A site that mixes nonpolar side chains with amides and charged groups poses a chemical problem: a binder has to cover the greasy surface while leaving the polar groups either a partner or access to water. The target here, a putative pre-16S rRNA nuclease, presented such a site across its helices, strands and loops.

Target sequence: MRAGVRIGIDPGDARIGVARSDPSGFLATPVETVRRGKGDLARIGRILAAEEDEGATVLEVVVGLPRSLSGREGPAAAKVREFAGRLAARVAPVPVRLVDERMTTVSAEAMLRDQGRTGGKRRAVVDQAAAVLILQHALDTERATGAAPGEIVEET

The starting design was a 63-residue minibinder that faced the target with four strands.

Starting sequence: MTLEELREKYDVEFVHVFEEDEDGEYYGIIIARDKDGRYHLFIFDAPKDSDDIEILYNILLRR

Here is the predicted structure of the unmutated complex.
């Protein structure tokens, strides 16, 4: 496991879920939900800066990339890649990675359905939980393989 | 159940409570380790005037 805090991002259409890891890459925990739109990338930049102000090294940012179970990318993935490119430019020189987001657990699927039913009352919680799951998967993948997860994002 | 009852079964590592919704309930995330060393992510509601919490989701976060 490489040393440093990871920041996990679930880039939804309306809201962005944010999570962080401990410096050893053991456990992902929630940070906040960022409203998509004006100032969203700047807010993520301030979240990274706050970690560094507290003496942490931010190793990288992990962004969930939606794929079908067959591994195909669609319009949702194209939107995520565009967002990730803009984020990479904002947080440089901190690298940004795309990590395959496979929502195969019943619990994750149930949370997504219930988000629509509750009219948004618990949306911030669900967005942060999704970011935690994305980041935890990335940490577990690195621990299992000994390699950095996913793919590096080019700045745009 | 109560948060105290949850703490009897789990070692609570993280609690994030959001502000109350329009119905006067609090909601949040708990991350806790069970006796087998497994980590769970709980999503919960809590009424303002009660010690009870309602677990809406229990997700195995990691082994």
């Amino acid at each position: 496991m490489r040393a440093g805090v990871r920041i996990g991002i679930d880039p939804g259409d309306a809201r962005i879920g944010v999570a962080r890891s401990d410096p050893s890459g053991f456990l992902a925990t929630p940070v906040e939900t960022v409203r998509r739109g004006k100032g969203d990338l700047a807010r993520i930049g301030r979240i990274l800066a706050a970690e560094e102000d507290e003496g942490a090294t931010v190793l990288e940012v992990v962004v969930g990339l939606p794929r079908s179970l067959s591994g195909r990318e669609g319009p949702a993935a194209a939107k995520v890649r565009e967002f990730a490119g803009r984020l990479a430019a904002r947080v440089a020189p901190v690298p940004v990675r795309l990590v395959d987001e496979r929502m195969t657990t019943v619990s994750a699927e149930a949370m997504l359905r219930d988000q629509g039913r509750t009219g948004g009352k618990r949306r911030a919680v669900v967005d942060q939980a999704a970011a935690v799951l994305i980041l935890q998967h990335a940490l577990d993948t690195e621990r299992a393989t000994g390699a950095a997860p996913g793919e590096i994002v080019e700045e745009t | 159940m109560t948060l105290e009852e949850l703490r009897e079964k789990y070692d609570v590592e993280f609690v994030h409570v959001f502000e109350e919704d329009e119905d006067g309930e609090y909601y949040g995330i708990i991350i806790a380790r069970d006796k087998d060393g497994r980590y769970h992510l709980f999503i919960f509601d809590a009424p303002k005037d009660s010690d009870d919490i309602e677990i809406l989701y229990n997700i195995l976060l990691r082994r």

All structures and binding effects described here were computed, and none was measured. Each step edited the running best and was compared with it.

Step 1 combined F14V and L61V. Binder Phe14 had rested on target Thr29 and Pro30, and binder Leu61 on target Val132 and Gln136. Predicted binding with the pair worsened, and the start remained the running best. Val14 kept both partners, whereas Val61 only grazed target Leu133, Gln136 and Asp140. Shorter reach at position 61 was a plausible cause, although the two edits were not separated.

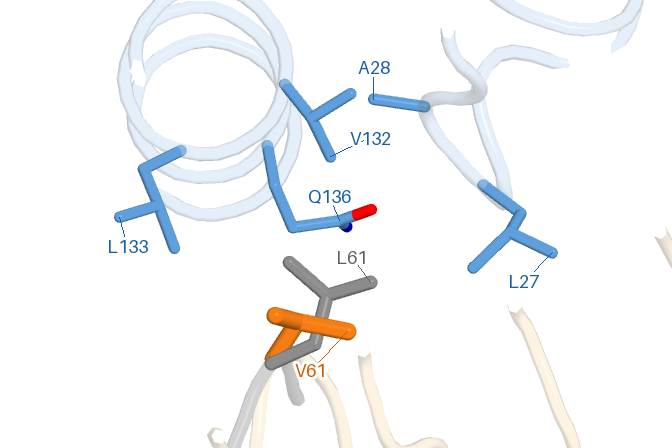
L61V is shown with the old side chain in gray, the new one in orange, and target residues, including Val132, Leu133 and Gln136, in blue. In every panel, a dashed line is a polar contact in that particular model; some don't hold up in repeat predictions, and the text doesn't count them.

Step 2 made I43Y in the binder's third strand, where isoleucine had touched target Val125. The edit made the design bind far worse in the prediction and was dropped. No reliable placement emerged for the variant, so its contacts were unknown. Tyrosine's long, hydroxyl-tipped ring may have been too much for a space that suited isoleucine.

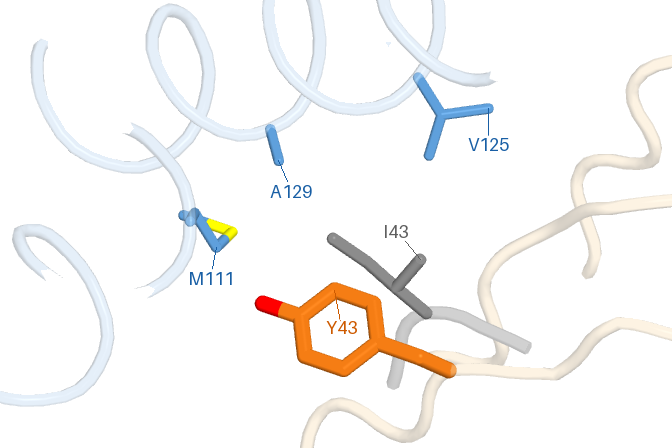
I43Y is laid onto the earlier design's pose beside target Met111, Val125 and Ala129.

Step 3 made L41I in the same strand, where leucine had lain against target Ala129 and Val132. Under this edit, computed affinity fell steeply, and leucine stayed. The complex could not be modelled with confidence. Isoleucine has leucine's atoms but branches closer to the backbone, which suggested that shape mattered here beyond simple hydrophobicity.

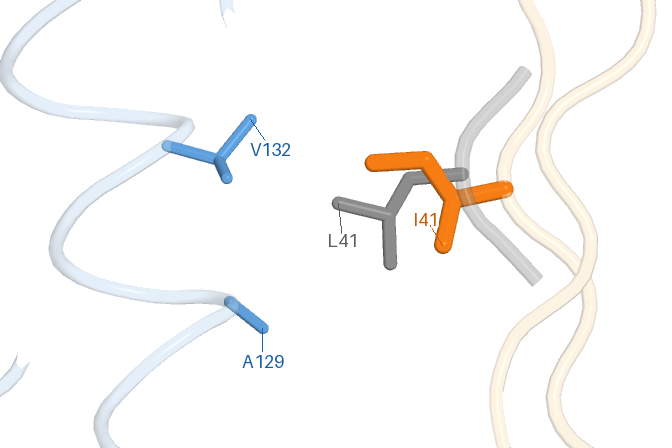
L41I is superimposed on the earlier pose, with target Ala129 and Val132.

Step 4 made F18I in the first strand, where the ring had met target Ala124, Val125 and Gln128. Predicted binding with F18I improved, and this variant became the running best. Ile18 touched the same residues, so the contacts alone did not explain the gain. A compact aliphatic group may have fitted this helical surface more easily than a broad ring.

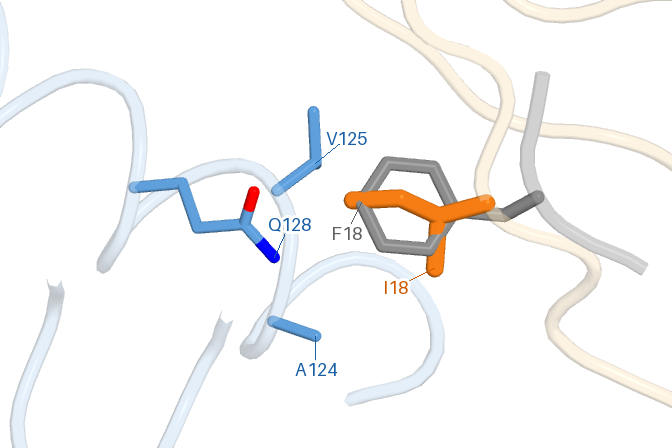
F18I appears beside target Ala124, Val125 and Gln128.

Step 5 made H16V, replacing a first-strand histidine that had leaned on target Pro30 and hydrogen-bonded to target Gln128. The edit was predicted to make the design bind far worse, and it was discarded. The variant had no dependable bound arrangement. Valine is shorter and its side chain cannot hydrogen-bond, so it probably gave up both reach and polar character.

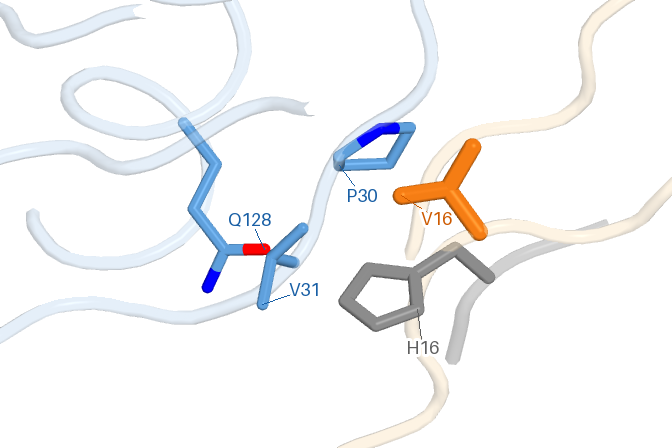
H16V is laid onto the earlier pose near target Pro30, Val31 and Gln128.

Step 6 made Y57L in the fourth strand. The tyrosine had contacted target Met111 and Asp114, with a hydrogen bond to the latter. Modelled affinity dropped sharply, so tyrosine was retained. The binder's position became uncertain, leaving no new contacts to inspect. Losing the ring and its hydrogen bond may have mattered in this particular sequence, but that did not establish a general need for tyrosine.

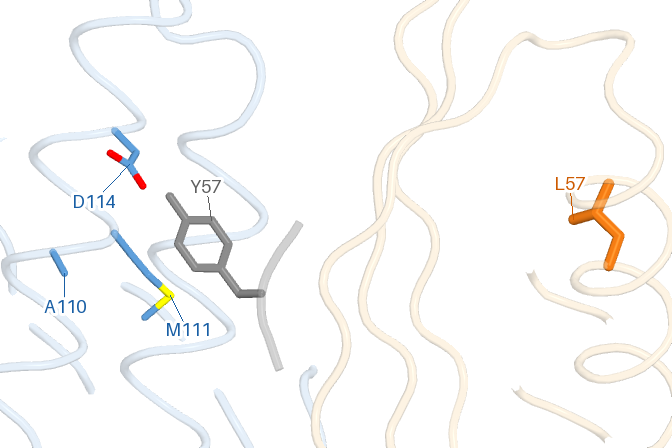
Y57L is overlaid on the earlier pose, with target Ala110, Met111 and Asp114.

Step 7 paired I18F with E20F in the first strand. Binder Ile18 had covered target Ala124, Val125 and Gln128, while binder Glu20 had no consistent partner. Predicted binding worsened, and neither edit was kept. Phe18 now met target Pro30 and Gln128, and Phe20 found no steady contact. Binder Phe14 lost target Thr29 and Pro30, and binder His16 lost its hydrogen bond, suggesting that the added bulk had disturbed the strand's seating.

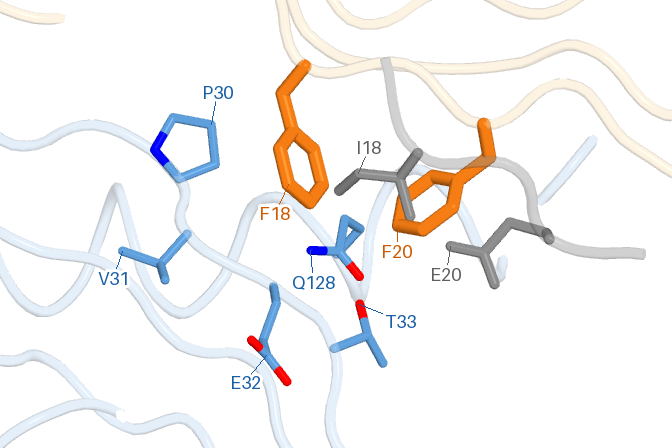
I18F and E20F are shown with the old binder laid onto the new pose, near target Pro30, Val31, Glu32, Thr33 and Gln128.

Step 8 combined H16D and I18F, changing the histidine beside target Pro30 and Gln128 and the isoleucine over target Ala124, Val125 and Gln128. Together they weakened computed binding and were set aside. Asp16 only brushed Gln128, and Phe18 did not retain Ala124. Either loss could have contributed, and step 4 had already favored isoleucine over phenylalanine.

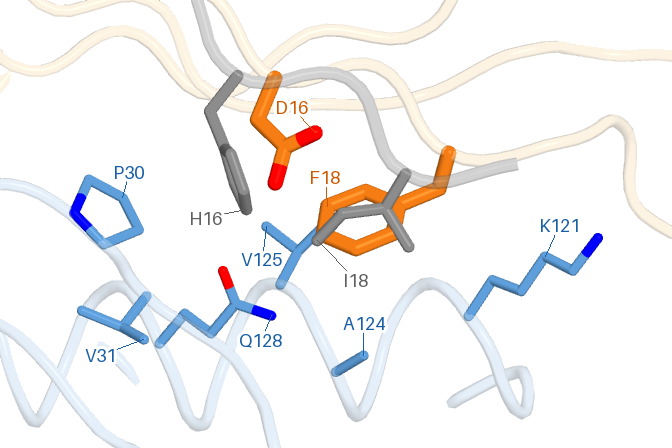
H16D and I18F appear with target Pro30, Ala124, Val125 and Gln128.

Step 9 made Y39M in the third strand, where tyrosine had lain against target loop residues Phe26 and Leu27. Under this edit, expected affinity moved far downward, and the running best was unchanged. No trustworthy complex was obtained. A flexible methionine probably could not replace the flat aromatic surface that tyrosine offered these nonpolar neighbors.

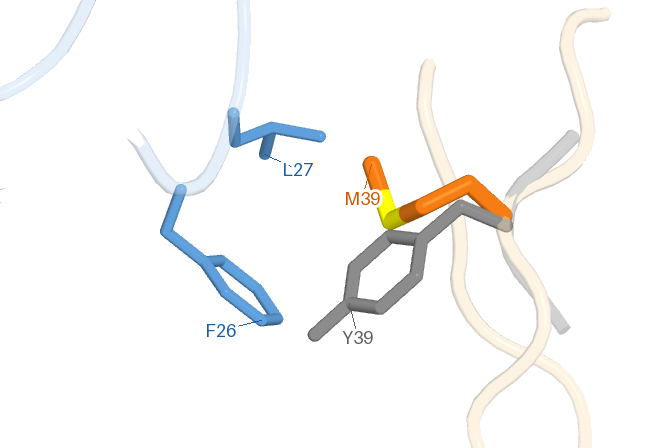
Y39M is placed on the earlier pose beside target Phe26 and Leu27.

Step 10 joined H16L with L61S. Binder His16 had engaged target Pro30 and Gln128, and binder Leu61 target Val132 and Gln136. Predicted binding with the pair worsened greatly, and both were dropped. The variant could not be placed reliably. One edit removed a polar ring and the other a nonpolar contact surface, and their shares of the loss remained unknown.

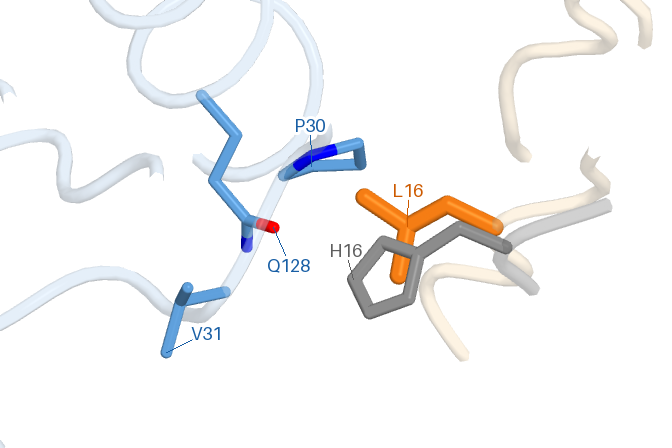
H16L is laid onto the earlier pose, with target Pro30, Val31 and Gln128.

Step 11 made D45S in the third strand, where aspartate had formed a salt bridge with target Arg122. The edit made the design bind better in the prediction and joined F18I in the running best. Ser45 hydrogen-bonded to target Arg117, while binder Glu19 gained contact with target Arg123 and a hydrogen bond to the backbone of target Val125. Binder Tyr27 and Leu56 left Arg122, and binder His16 lost its hydrogen bond. A small neutral side chain may have allowed a better overall arrangement along this arginine-rich stretch.

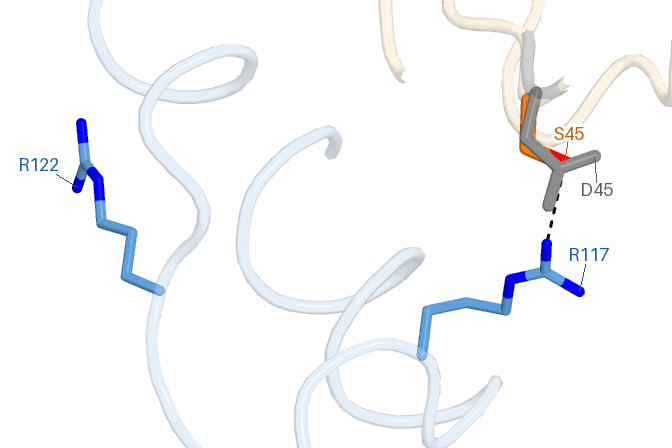
D45S is shown with target Arg117 and Arg122.

Step 12 made Y57A, removing a ring that now lay against target Ser107, Ala108 and Met111. Computed affinity hardly moved, and the running best kept tyrosine. Ala57 made only a glancing contact with Met111. The ring apparently added little net benefit here, in contrast to step 6, perhaps because its surroundings had changed with D45S.

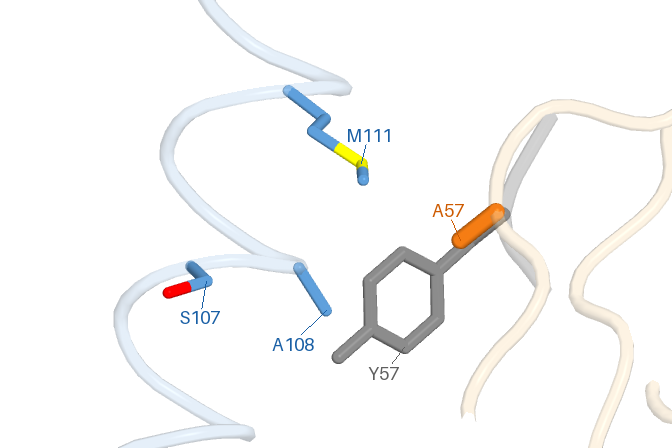
Y57A appears beside target Ser107, Ala108 and Met111.

Step 13 made I18F alone, at the binder's contact with target Ala124, Val125 and Gln128. Predicted binding worsened, so isoleucine stayed. Phe18 kept those partners and binder Tyr27 regained target Arg122, but binder Glu19 lost its contacts with target Arg123 and Ala124, including a hydrogen bond to the Ala124 backbone. The ring's cost may therefore have fallen partly on its neighbor.

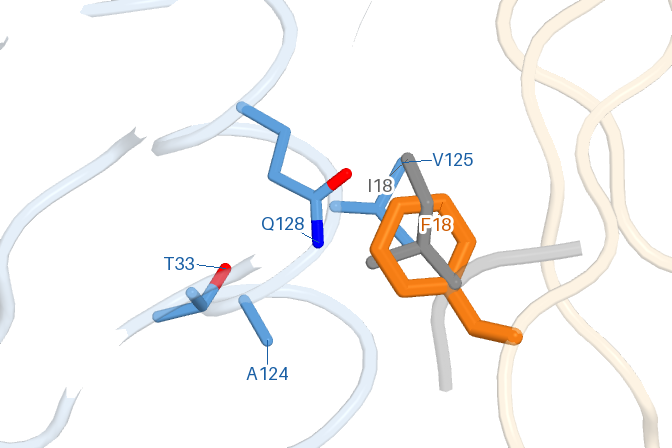
I18F is shown near target Thr33, Ala124, Val125 and Gln128.

Step 14 made L61M in the fourth strand, where leucine had touched target Val132 and Gln136. The edit made modelled binding weaker and was not kept. Met61 retained only Gln136. Binder Glu19 again lost target Arg123 and Ala124, although binder His16 regained its hydrogen bond and binder Leu41 reached target Leu133. Leucine's forked tip probably suited Val132 better than an unbranched chain did.

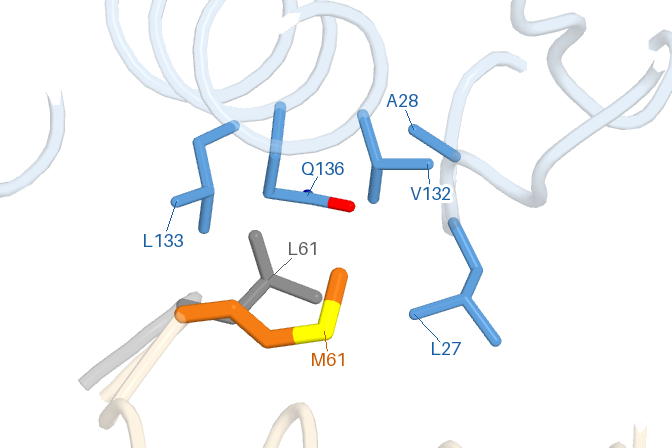
L61M appears with target Val132, Leu133 and Gln136.

Step 15 combined F14L and E25R. Binder Phe14 had by then been touching target Thr29, and binder Glu25, in the second strand, had a salt bridge with target Arg117. Under the pair, predicted affinity moved upward, and both edits were carried forward. Leu14 reached target Thr29 and Pro30, while Arg25 had no lasting partner. Binder His16 again hydrogen-bonded to target Gln128, and the backbone of binder Leu56 bonded to Arg117. A better fit at Pro30 or the release of Arg117 could have helped, but neither edit was tested alone.

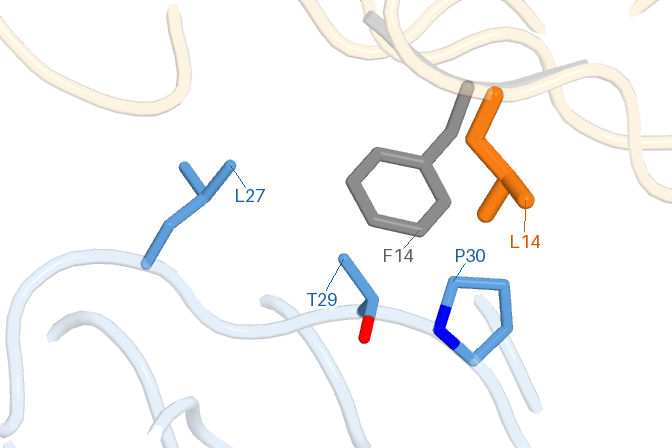
F14L is shown beside target Leu27, Thr29 and Pro30.

Step 16 paired H16D with D21E. Binder His16 had contacted target Pro30 and Gln128, while binder Asp21 had only skimmed target Arg123. Computed binding worsened, and the pair was discarded. The binder shifted, leaving Asp16 in faint contact with target Thr29 and Pro30, and Glu21 with target Lys121. Binder Glu20 gained a salt bridge to Lys121, but binder Leu14 lost both partners. Removing histidine was a plausible cause, given step 5, though D21E could have contributed.

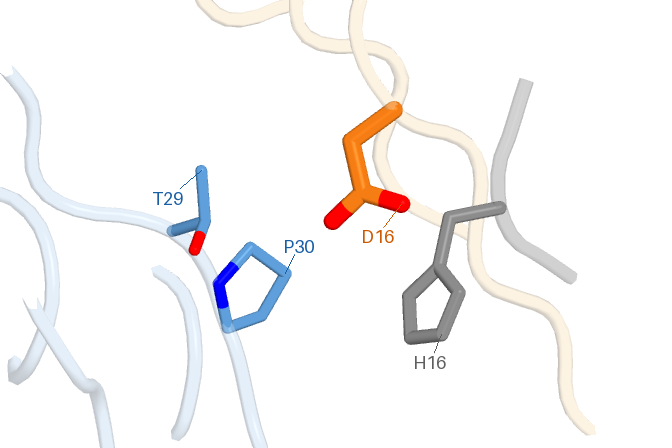
H16D is shown with the old binder laid onto the new pose, near target Thr29 and Pro30.

Step 17 combined I18W and I29W. Binder Ile18 had met target Ala124, Val125 and Gln128, and binder Ile29, in the second strand, had nestled among target Pro30, Val125, Gln128 and Ala129. The edits were predicted to make the design bind far worse, and both isoleucines stayed. No convincing bound structure emerged. Two large indole rings probably overcrowded this shared surface, though either alone might have done so.

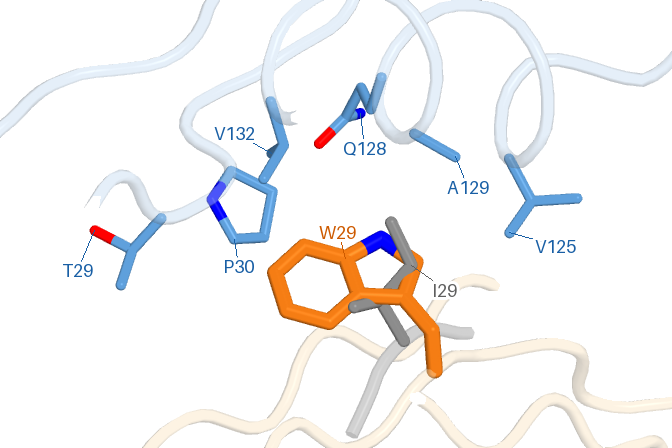
I29W is overlaid on the earlier pose among target Pro30, Val125, Gln128 and Ala129.

Step 18 made Y57L in the newer sequence, where tyrosine had touched target Met111 and Asp114 and hydrogen-bonded to the Met111 backbone. Expected affinity stayed about level, and the running best stood. Leu57 met target Ala108, Met111 and Leu112. Binder Ile43 and Leu56 also gained Leu112, while binder Ile43 and Ile59 lost Met111. These gains may have offset the losses, whereas the same edit had been costly in the sequence of step 6.

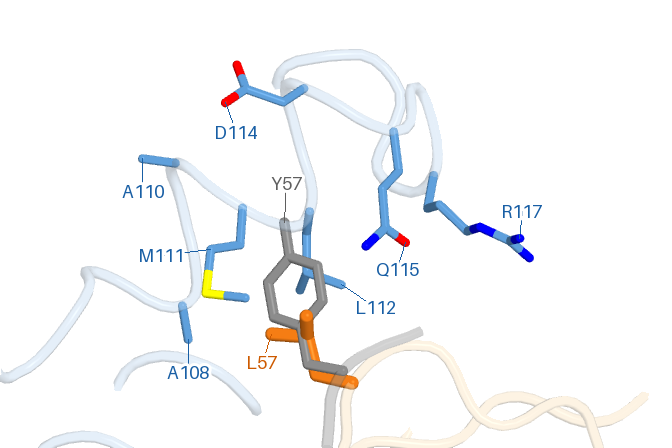
Y57L appears with target Ala108, Met111, Leu112 and Asp114.

Step 19 combined Y27R and R62M. Binder Tyr27 had rested on target Val125. Binder Arg62 had contacted target Phe26 and Gln136 and formed a salt bridge with target Asp140, despite lying near target Arg143. Predicted binding with the pair worsened greatly, and neither was kept. Arg27 sat close to the positive charge of target Arg123, and Met62 scarcely reached Gln136 and Asp140. Repulsion, lost packing and the missing salt bridge could all have contributed.

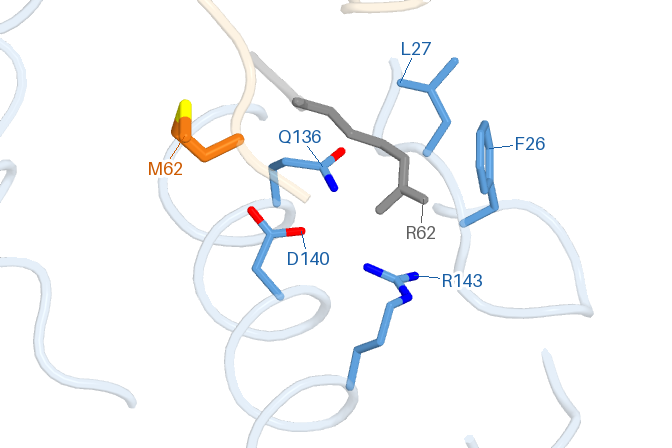
R62M is shown near target Phe26, Gln136, Asp140 and Arg143.

The best design overall was the one from step 15, carrying F14L, F18I, E25R and D45S. It was predicted to bind far better than the start, and its interface was modelled with confidence.

Final sequence: MTLEELREKYDVELVHVIEEDEDGRYYGIIIARDKDGRYHLFIFSAPKDSDDIEILYNILLRR

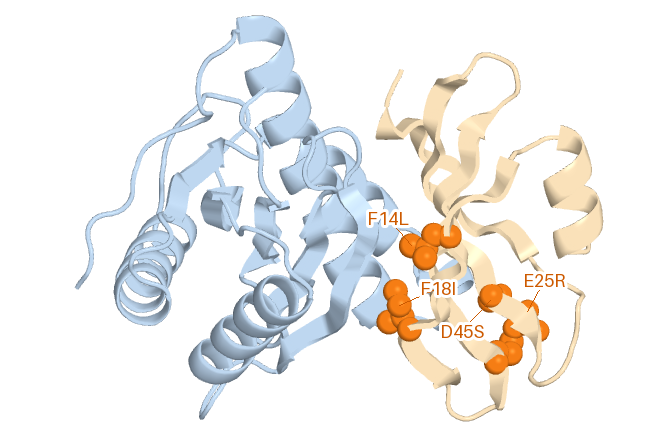
The whole final complex is shown with the target in pale blue, the binder in pale orange, and the side chains that differ from the start as orange spheres.

Against this target, the predictions favored a center of medium-sized, branched nonpolar side chains: binder Ile18, Ile29 and Ile43 around target Val125, and binder Leu41 and Leu61 against target Val132. Beside that center they favored the aromatic binder Tyr39 at target Phe26 and Leu27, and the polar ring of binder His16 at target Pro30 and Gln128, although its hydrogen bond came and went. Support for binder Leu14, Arg25, Tyr27 and Arg62 came only from paired edits.

Near the target's arginines, the predictions preferred a small neutral serine to aspartate at binder position 45, even at the cost of a salt bridge. Binder position 57 depended on context, tolerating alanine or leucine in the later designs. The changes to avoid, by these predictions, were bulky aromatics at binder positions 18 and 43 and possibly 29, altered branching at 41 or 61, removal of the rings at 16 and 39, and probably a positive charge at 27, close to target Arg123.